# Tuning an antibody against ribosomal protein uS8

Our target is uS8, a protein of the small ribosomal subunit. The site combines helices rich in charged residues with loops that offer asparagine, glutamine and backbone groups for hydrogen bonding.

Here is the target: MITDPIANVVCQINNAIRVKQKEATFYSSKVIKSILQIFEDEGYIEGFVHKTSETGISVATVFFKYKDGVSAIRGIKRVSKPGYRVYCKAKNLPIVMNGMGTAIISTNQNVMGEKESRKLNLGGEVLLHIW

And here is our starting antibody Fv: VH: EVQLVQSGPELKKPGASVKVSCKASGYDFTDSNINWVRQAPGQGLEWMGWINPNTGETTYADDFKGRFVFSLDTSVSTAYLQISSLKAEDTAVYYCERFSDSDNWGQGTLVTVSS VL: DIQVTQSPSSLSASVGDRVTITCITSTDTIWGLNWYQQKPGKVPKLLISGADKLQPGVPSRFSGSGSGTDFTLTISSLQPEDVATYYCLQFHKGLSTFGQGTKVEIK

Predicted starting complex, target first:
């Protein structure tokens, strides 16, 4: 039983970039697919593929981006957790690394970066930070 | 109770301008963006764009860039849609809508453009 | 450029029939889209958000499904009060696009 699938993804990404792997594969979901799309759009990863097996299990493979041996992902941190949820109104959305990073927000509309969430005047659950 | 009350119907000639108002009550006006939606007679819904009452930032759908301008007066919790150089094809009902989970729409404003 | 193709443009069914309405989008939106109901002379009403989340007060005979680019609205047992035009709305990165609408009538 996985109690925090997002935390598992964060952990696997941290481990993979520490050893400079080209890719990582992990279990996925609708929410995780949304997060990975934002990572690609913001330039943190080269891309990803999302596959659903014949049994209905979803798996994602992420392709990491490196510049001169340094990952485009400088850090990634789980914020909201099942035992300790973190919510913000649009007016109080976090600014990650003085604007150099991105907070991922789960709003009532969809999952988005904090910049888009602020533009749309939507608050929500702060899932993670990436920088 | 959230309400969006729009200004009354308008009858205009081609080339004129019109300004539709949308007065909000029952919530903090700066907490939600206002969408504008057009519906021509017998036609479907068209999303026109939104305005952010907290920042004044606007976004317009491609077909509504130009003659269509969103604005605000936050002192009276009111959003406005201005249409310049009116054409017959601008004849429609114009809705304002609070962009939130609670599905709040204005009653619509019919703008009729005819010679 | 987001394009949304809704089908059929109209349909006629008997009370109690199962009705399905389809929207196909040009871009994969992971969160899917919203479904609206508009009765004649009335303002639109949100039925379903995020492809499958039924809104409060909406009868359980309404359901939504789909992912990627293919989405459906289903009325499991059509009722006389369901006569309306139904619209899907794709929301993606601050931009929205309505489908063309589906007019539902009773035979």

Numbering runs sequentially along each chain, without a standard antibody scheme. Every structure and binding effect here is computed rather than measured, and may be mistaken. Each step edits the best design so far, which we'll call the template.

## 1. Light-chain D28S

In the D28S variant, the binder's predicted hold on the target is essentially unchanged. Neither aspartate nor serine makes a steady contact from this CDR-L1 position, so there seems little to gain or lose. We keep the template.

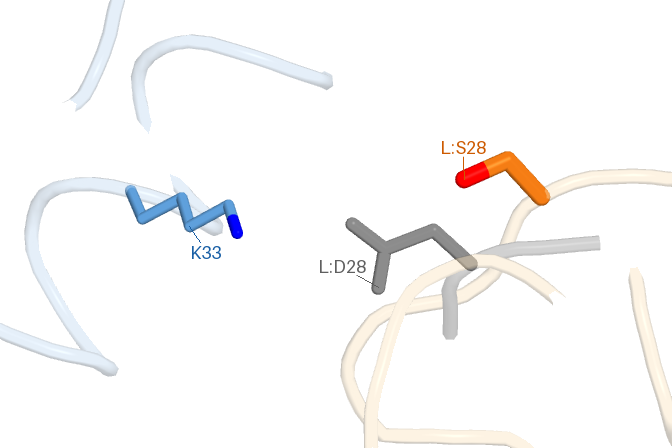
Light-chain D28S near target Lys33, with the old side chain gray, the new one orange and the target's residues blue. These views use one predicted model apiece and draw its polar contacts as dashes; some don't hold up in repeat predictions, and the text doesn't count them.

## 2. Heavy-chain N52D

Here's what N52D does in the prediction: it lowers affinity sharply. In CDR-H2, Asn52 hydrogen-bonds to target Asn121 and the backbone of target Lys119. The variant can't be placed confidently, but aspartate lacks the amide's hydrogen-bond donor, which a backbone carbonyl would need. We drop it.

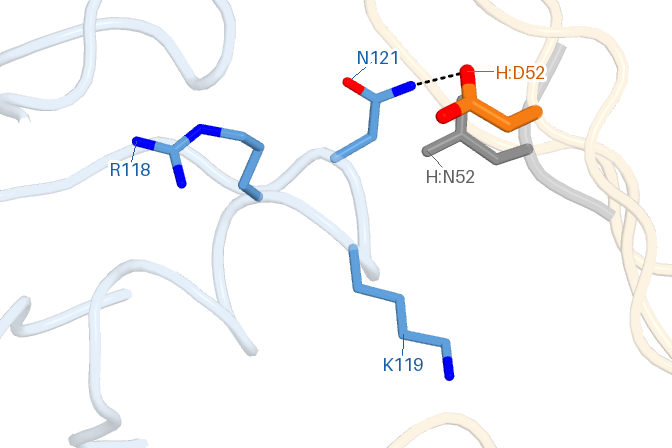
Heavy-chain N52D with target Arg118, Lys119 and Asn121.

## 3. Heavy-chain D31I

D31I is expected to lower affinity greatly, and we leave it behind. Asp31, in CDR-H1, forms a salt bridge with target Lys91; with isoleucine, no reliable binding geometry emerges. A branched, greasy side chain may fit badly here, so we can't simply blame the missing charge.

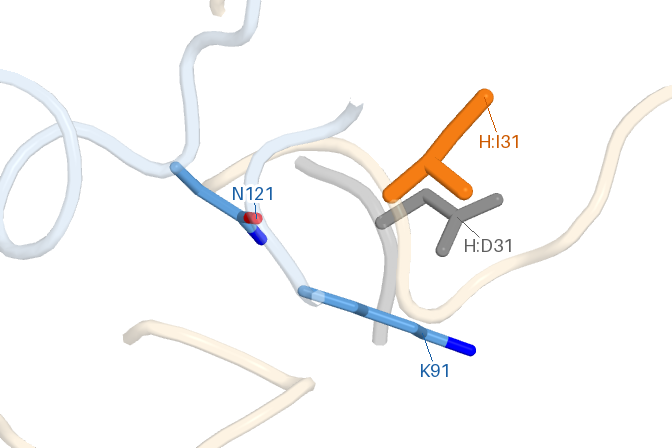
Heavy-chain D31I with target Lys91 and Asn121.

## 4. Light-chain F91K

With F91K, the modelled hold is about the same. This CDR-L3 position trades packing against target Leu120 for a hydrogen bond to target Gln109. The exchange looks roughly even, and the template stays.

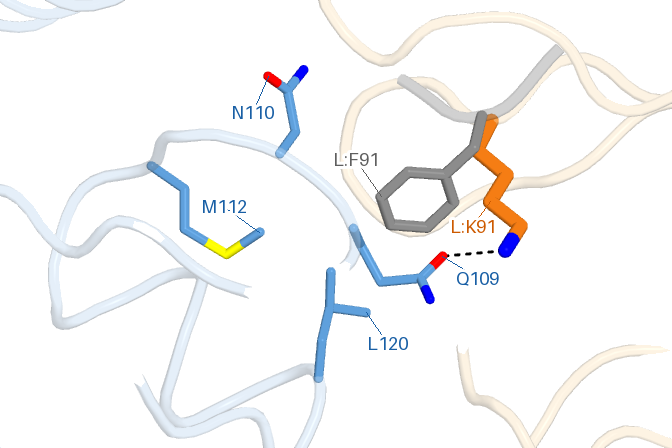
Light-chain F91K with target Gln109, Asn110, Met112 and Leu120.

## 5. Heavy-chain P53V

What does P53V do? It cuts predicted affinity severely, so we discard it. Pro53 only grazes target Asn121, and the valine variant's placement is uncertain. Direct contacts explain little; perhaps proline's rigid ring shapes CDR-H2 so that neighboring Asn52 meets its partners.

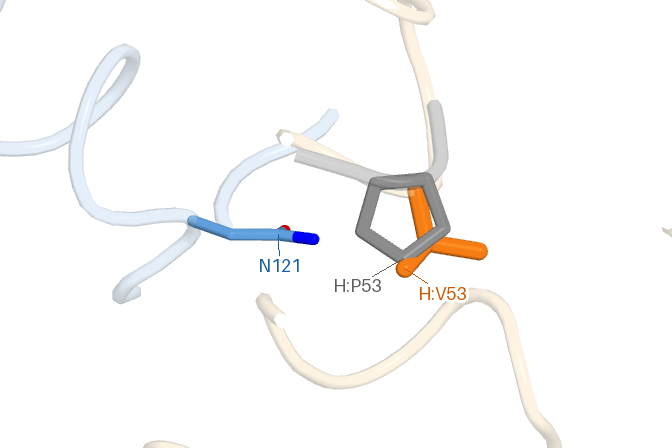
Heavy-chain P53V beside target Asn121.

## 6. Heavy-chain D31G + light-chain F91Y

This pair is expected to leave affinity about intact, and we keep the template. Heavy-chain Gly31 gives up the salt bridge to target Lys91. Light-chain Tyr91 still packs against target Leu120, and also packs against and hydrogen-bonds to target Glu116. The edits might offset each other, but the salt bridge appears dispensable in this combination.

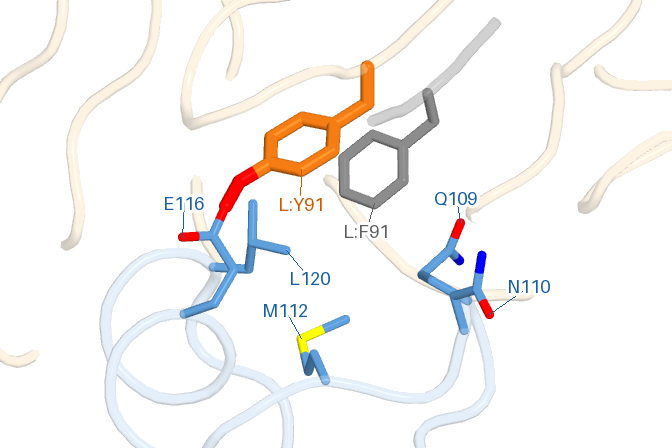
Light-chain F91Y with target Gln109, Met112, Glu116 and Leu120.

## 7. Heavy-chain N33E + light-chain D28N

In this variant, the predicted hold is far weaker, with no trustworthy placement, and we move on. Heavy-chain Asn33, in CDR-H1, normally hydrogen-bonds to target Asn121 and the backbone of Lys119 and Leu120. Glutamate is longer and cannot donate those bonds. Since light-chain Asp28 has no steady partner, N33E is the likelier cause, though it isn't tested alone.

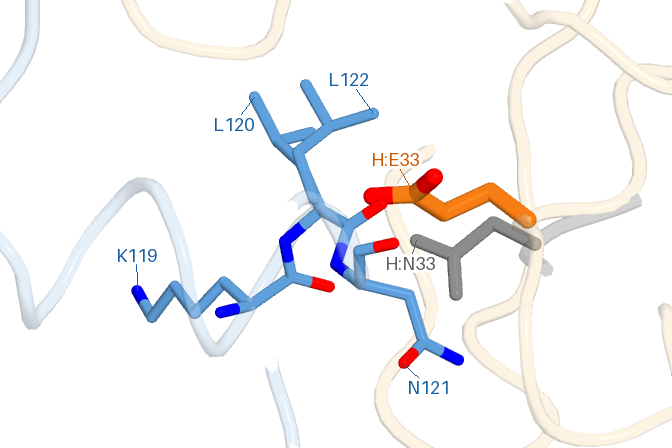
Heavy-chain N33E, laid onto the template's pose, with target Lys119, Leu120, Asn121 and Leu122.

## 8. Heavy-chain D31E + N33Y

Here's what this pair does: it lowers computed affinity drastically, so neither edit is kept. Glu31 retains the charge that pairs with target Lys91, while Tyr33 puts a large ring where a small amide meets the target's backbone. Crowding is plausible, but the geometry is uncertain and either edit could contribute.

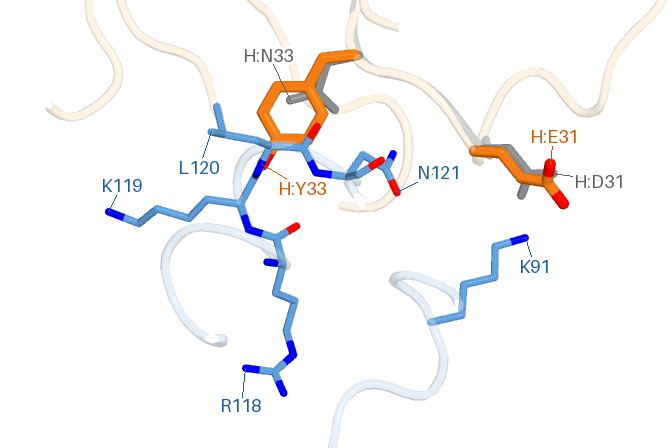
Heavy-chain N33Y and D31E, laid onto the template's pose, with target Lys91, Lys119, Leu120 and Asn121.

## 9. Light-chain S49R

S49R is expected to raise affinity, and it enters the template. This framework serine, just before CDR-L2, has no steady contact, whereas arginine reaches far enough to brush target Asn108 and Gln109. A long hydrogen-bond donor plausibly suits those amides, although such light contact only partly explains the gain.

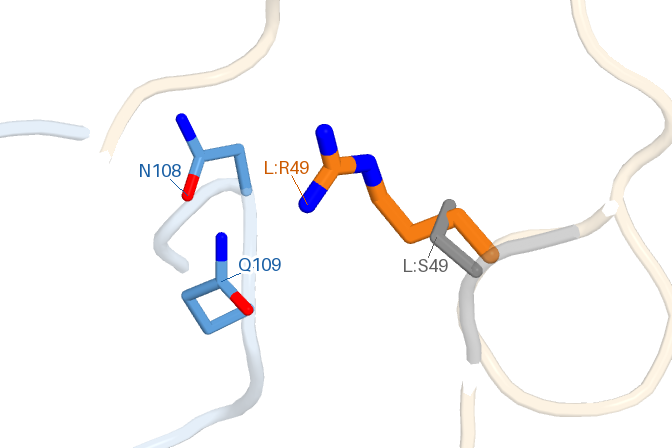
Light-chain S49R with target Asn108 and Gln109.

## 10. Heavy-chain F99Y + light-chain D28W

With these edits, the modelled hold is much weaker, and the template stands. In CDR-H3, Tyr99 packs against target Gln109, Leu120 and Leu122 just as phenylalanine does, but brings a hydroxyl to a largely greasy patch. In the current template, light-chain Asp28 forms a salt bridge with target Lys33, which tryptophan replaces with packing. Light-chain Trp31 also slips off target Lys30 and Val31. We can't divide the cost between the edits.

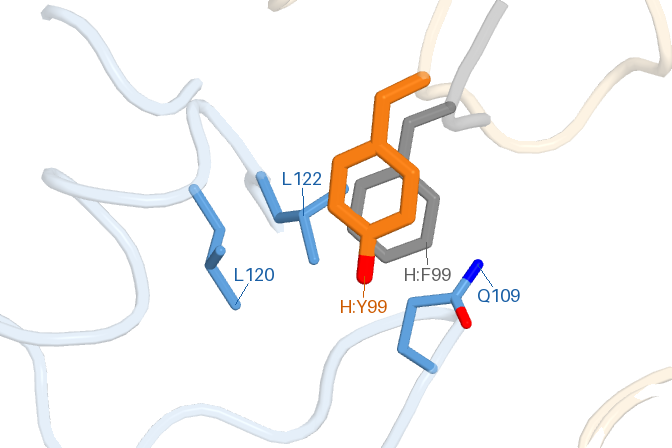
Heavy-chain F99Y with target Gln109, Leu120 and Leu122.

## 11. Heavy-chain N33S + light-chain F91M

The effect of this pair is a steep fall in predicted affinity, without a dependable pose. Serine may be too short for heavy-chain Asn33's hydrogen bonds, and methionine replaces a light-chain ring lying against target Gln109 and Leu120. Position 91 has tolerated other residues, so suspicion falls on N33S. We keep neither.

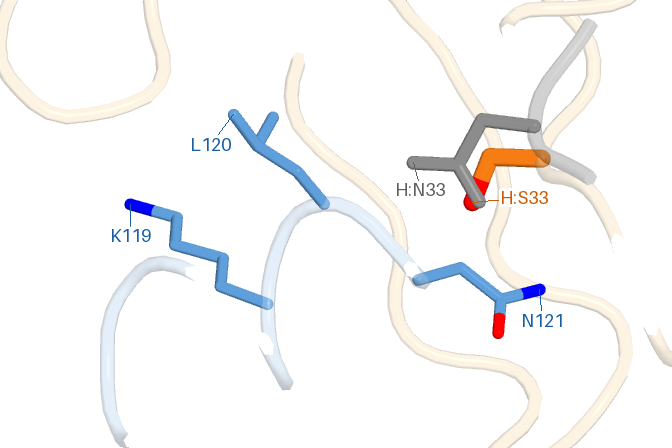
Heavy-chain N33S with target Lys119, Leu120 and Asn121.

## 12. Heavy-chain S100G + light-chain F91L

Together these are expected to raise affinity, and both go forward. Heavy-chain Ser100 only skims target Asn108 and Gln109, whereas glycine makes a backbone hydrogen bond to Asn108, perhaps because CDR-H3 can now bend closer. Light-chain Leu91 packs against target Gln109 but leaves Leu120. Elsewhere, light-chain Ile30 gains a backbone hydrogen bond to target Asn110, and the salt bridge to target Lys33 disappears. The credit belongs to the pair.

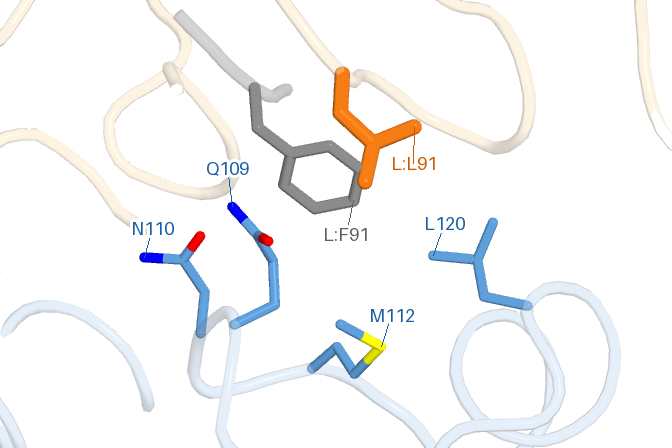
Light-chain F91L with target Gln109, Asn110, Met112 and Leu120.

## 13. Light-chain W31N

In the W31N variant, the predicted hold is stronger, giving us a new template. By now, this CDR-L1 tryptophan's steady contact is just a backbone hydrogen bond to target Asn110. Asparagine loses that and touches the target only lightly. But light-chain Asp28 and Ile30 now pack against target Gln37 and Ser34, respectively, and heavy-chain Glu57 gains a salt bridge to target Lys119. Removing the ring may let the antibody settle better.

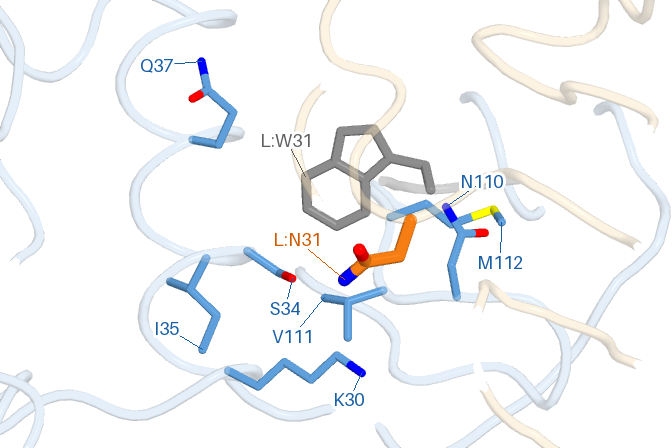
Light-chain W31N with target Lys30, Ser34, Gln37 and Asn110.

## 14. Light-chain N31T

Here's what N31T does: it lowers modelled affinity sharply, so asparagine stays. Threonine restores the backbone hydrogen bond to target Asn110, while light-chain Asp28 loses its packing on target Gln37. Small size evidently isn't enough. Threonine's branching may disturb the loop, but the contacts don't account for so large a drop.

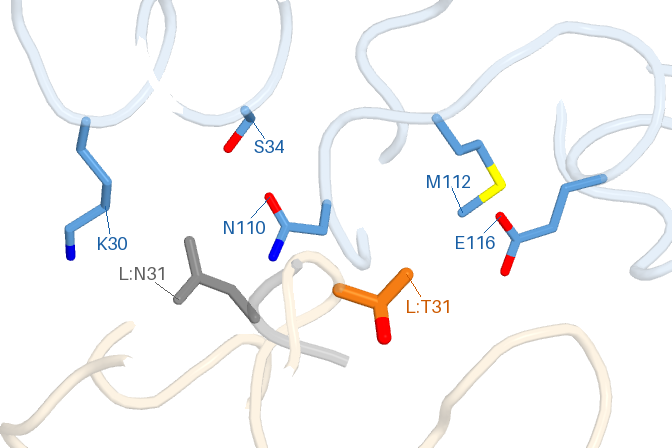
Light-chain N31T with target Lys30, Ser34 and Asn110.

## 15. Light-chain N34Y

N34Y is expected to lower affinity substantially, and we set it aside. At the end of CDR-L1, tyrosine keeps asparagine's hydrogen bond to target Gln109 and adds packing. However, the backbone bonds from heavy-chain Gly100 to target Asn108 and from light-chain Ile30 to target Asn110 are lost, with Gly100 switching to Gln109. The ring may push this target loop out of register.

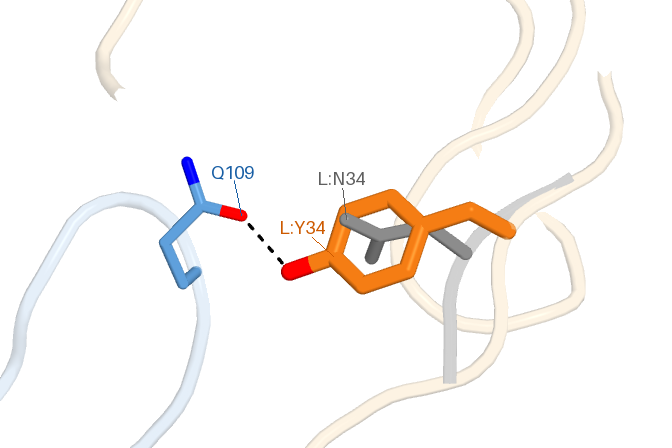
Light-chain N34Y beside target Gln109.

## 16. Light-chain G50K + H92T

In this variant, the computed hold is far weaker, so the template stays. In CDR-L2, Gly50 merely brushes target Gln109; lysine packs against Asn108 and Gln109 and hydrogen-bonds to the backbone of target Thr107. In CDR-L3, threonine loses histidine's faint contact with target Glu116. The contacts offer no clear explanation, though a lysine beside light-chain Arg49 might crowd positive charges together.

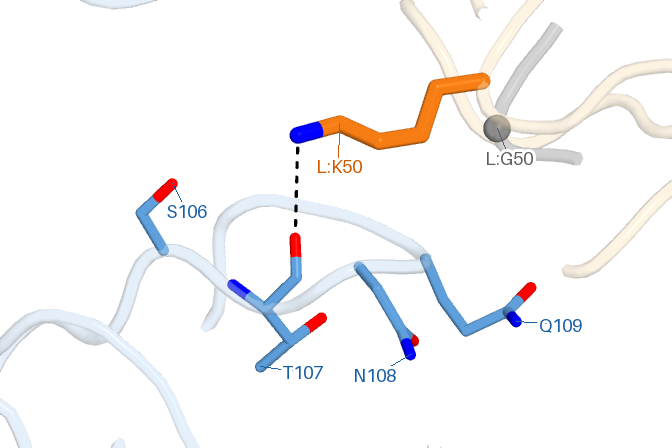
Light-chain G50K with target Ser106, Thr107, Asn108 and Gln109.

## 17. Light-chain L33V

As for L33V, it lowers predicted affinity, and we keep leucine. Leu33 hardly reaches target Gln109, and valine has no steady contact. Yet light-chain Asp28 and Ile30 lose packing on target Gln37 and Ser34, and heavy-chain Phe99 leaves Gln109. Leucine may support CDR-L1 from within.

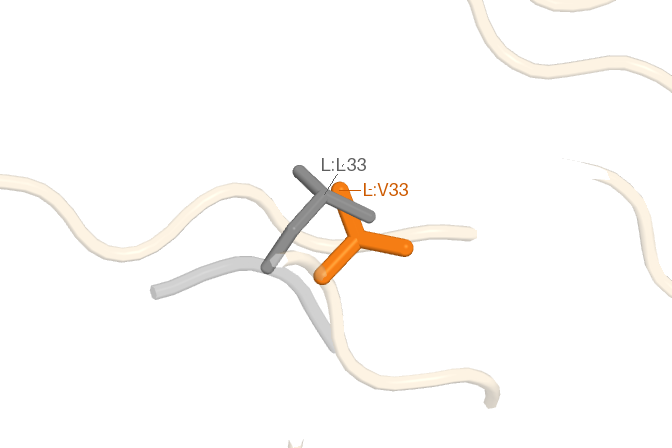
Light-chain L33V, with no target residue close enough to draw.

## What this target wants

Our best design comes from step 13, carrying heavy-chain S100G and light-chain W31N + S49R + F91L. It is predicted to bind far better than the starting antibody, with a confidently modelled interface.

Here is its sequence: VH: EVQLVQSGPELKKPGASVKVSCKASGYDFTDSNINWVRQAPGQGLEWMGWINPNTGETTYADDFKGRFVFSLDTSVSTAYLQISSLKAEDTAVYYCERFGDSDNWGQGTLVTVSS VL: DIQVTQSPSSLSASVGDRVTITCITSTDTINGLNWYQQKPGKVPKLLIRGADKLQPGVPSRFSGSGSGTDFTLTISSLQPEDVATYYCLQLHKGLSTFGQGTKVEIK

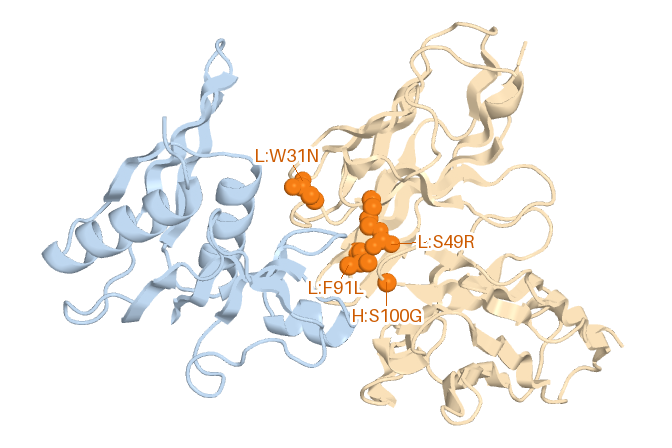
The whole final complex, with the target pale blue, the binder pale orange and side chains that differ from the start as orange spheres.

So what do the predictions favor? Against the target's Arg118 to Asn121 stretch, they favor compact, neutral amides at heavy-chain 33 and 52, with Pro53 alongside. Acidic heavy-chain residues 31 and 57 meet target Lys91 and Lys119, though the former looks negotiable. Hydrophobic packing comes from heavy-chain Phe99 on target Leu122, light-chain Ile30 on the helix around target Gln37, and light-chain Leu91, a tolerant position that is back on target Leu120 in the final model.

Around target Asn108 and Gln109, they favor hydrogen bonding from long light-chain Arg49, compact light-chain Asn34 and the backbone of heavy-chain Gly100, which arrived together with Leu91. At light-chain 31, they prefer asparagine to tryptophan or threonine.

They argue against replacing the heavy-chain asparagines at 33 and 52, putting isoleucine at heavy-chain 31, or adding a ring at light-chain 34. And they caution against shrinking or reshaping residues such as light-chain Leu33 and heavy-chain Pro53, which scarcely meet the target but may position the residues that do.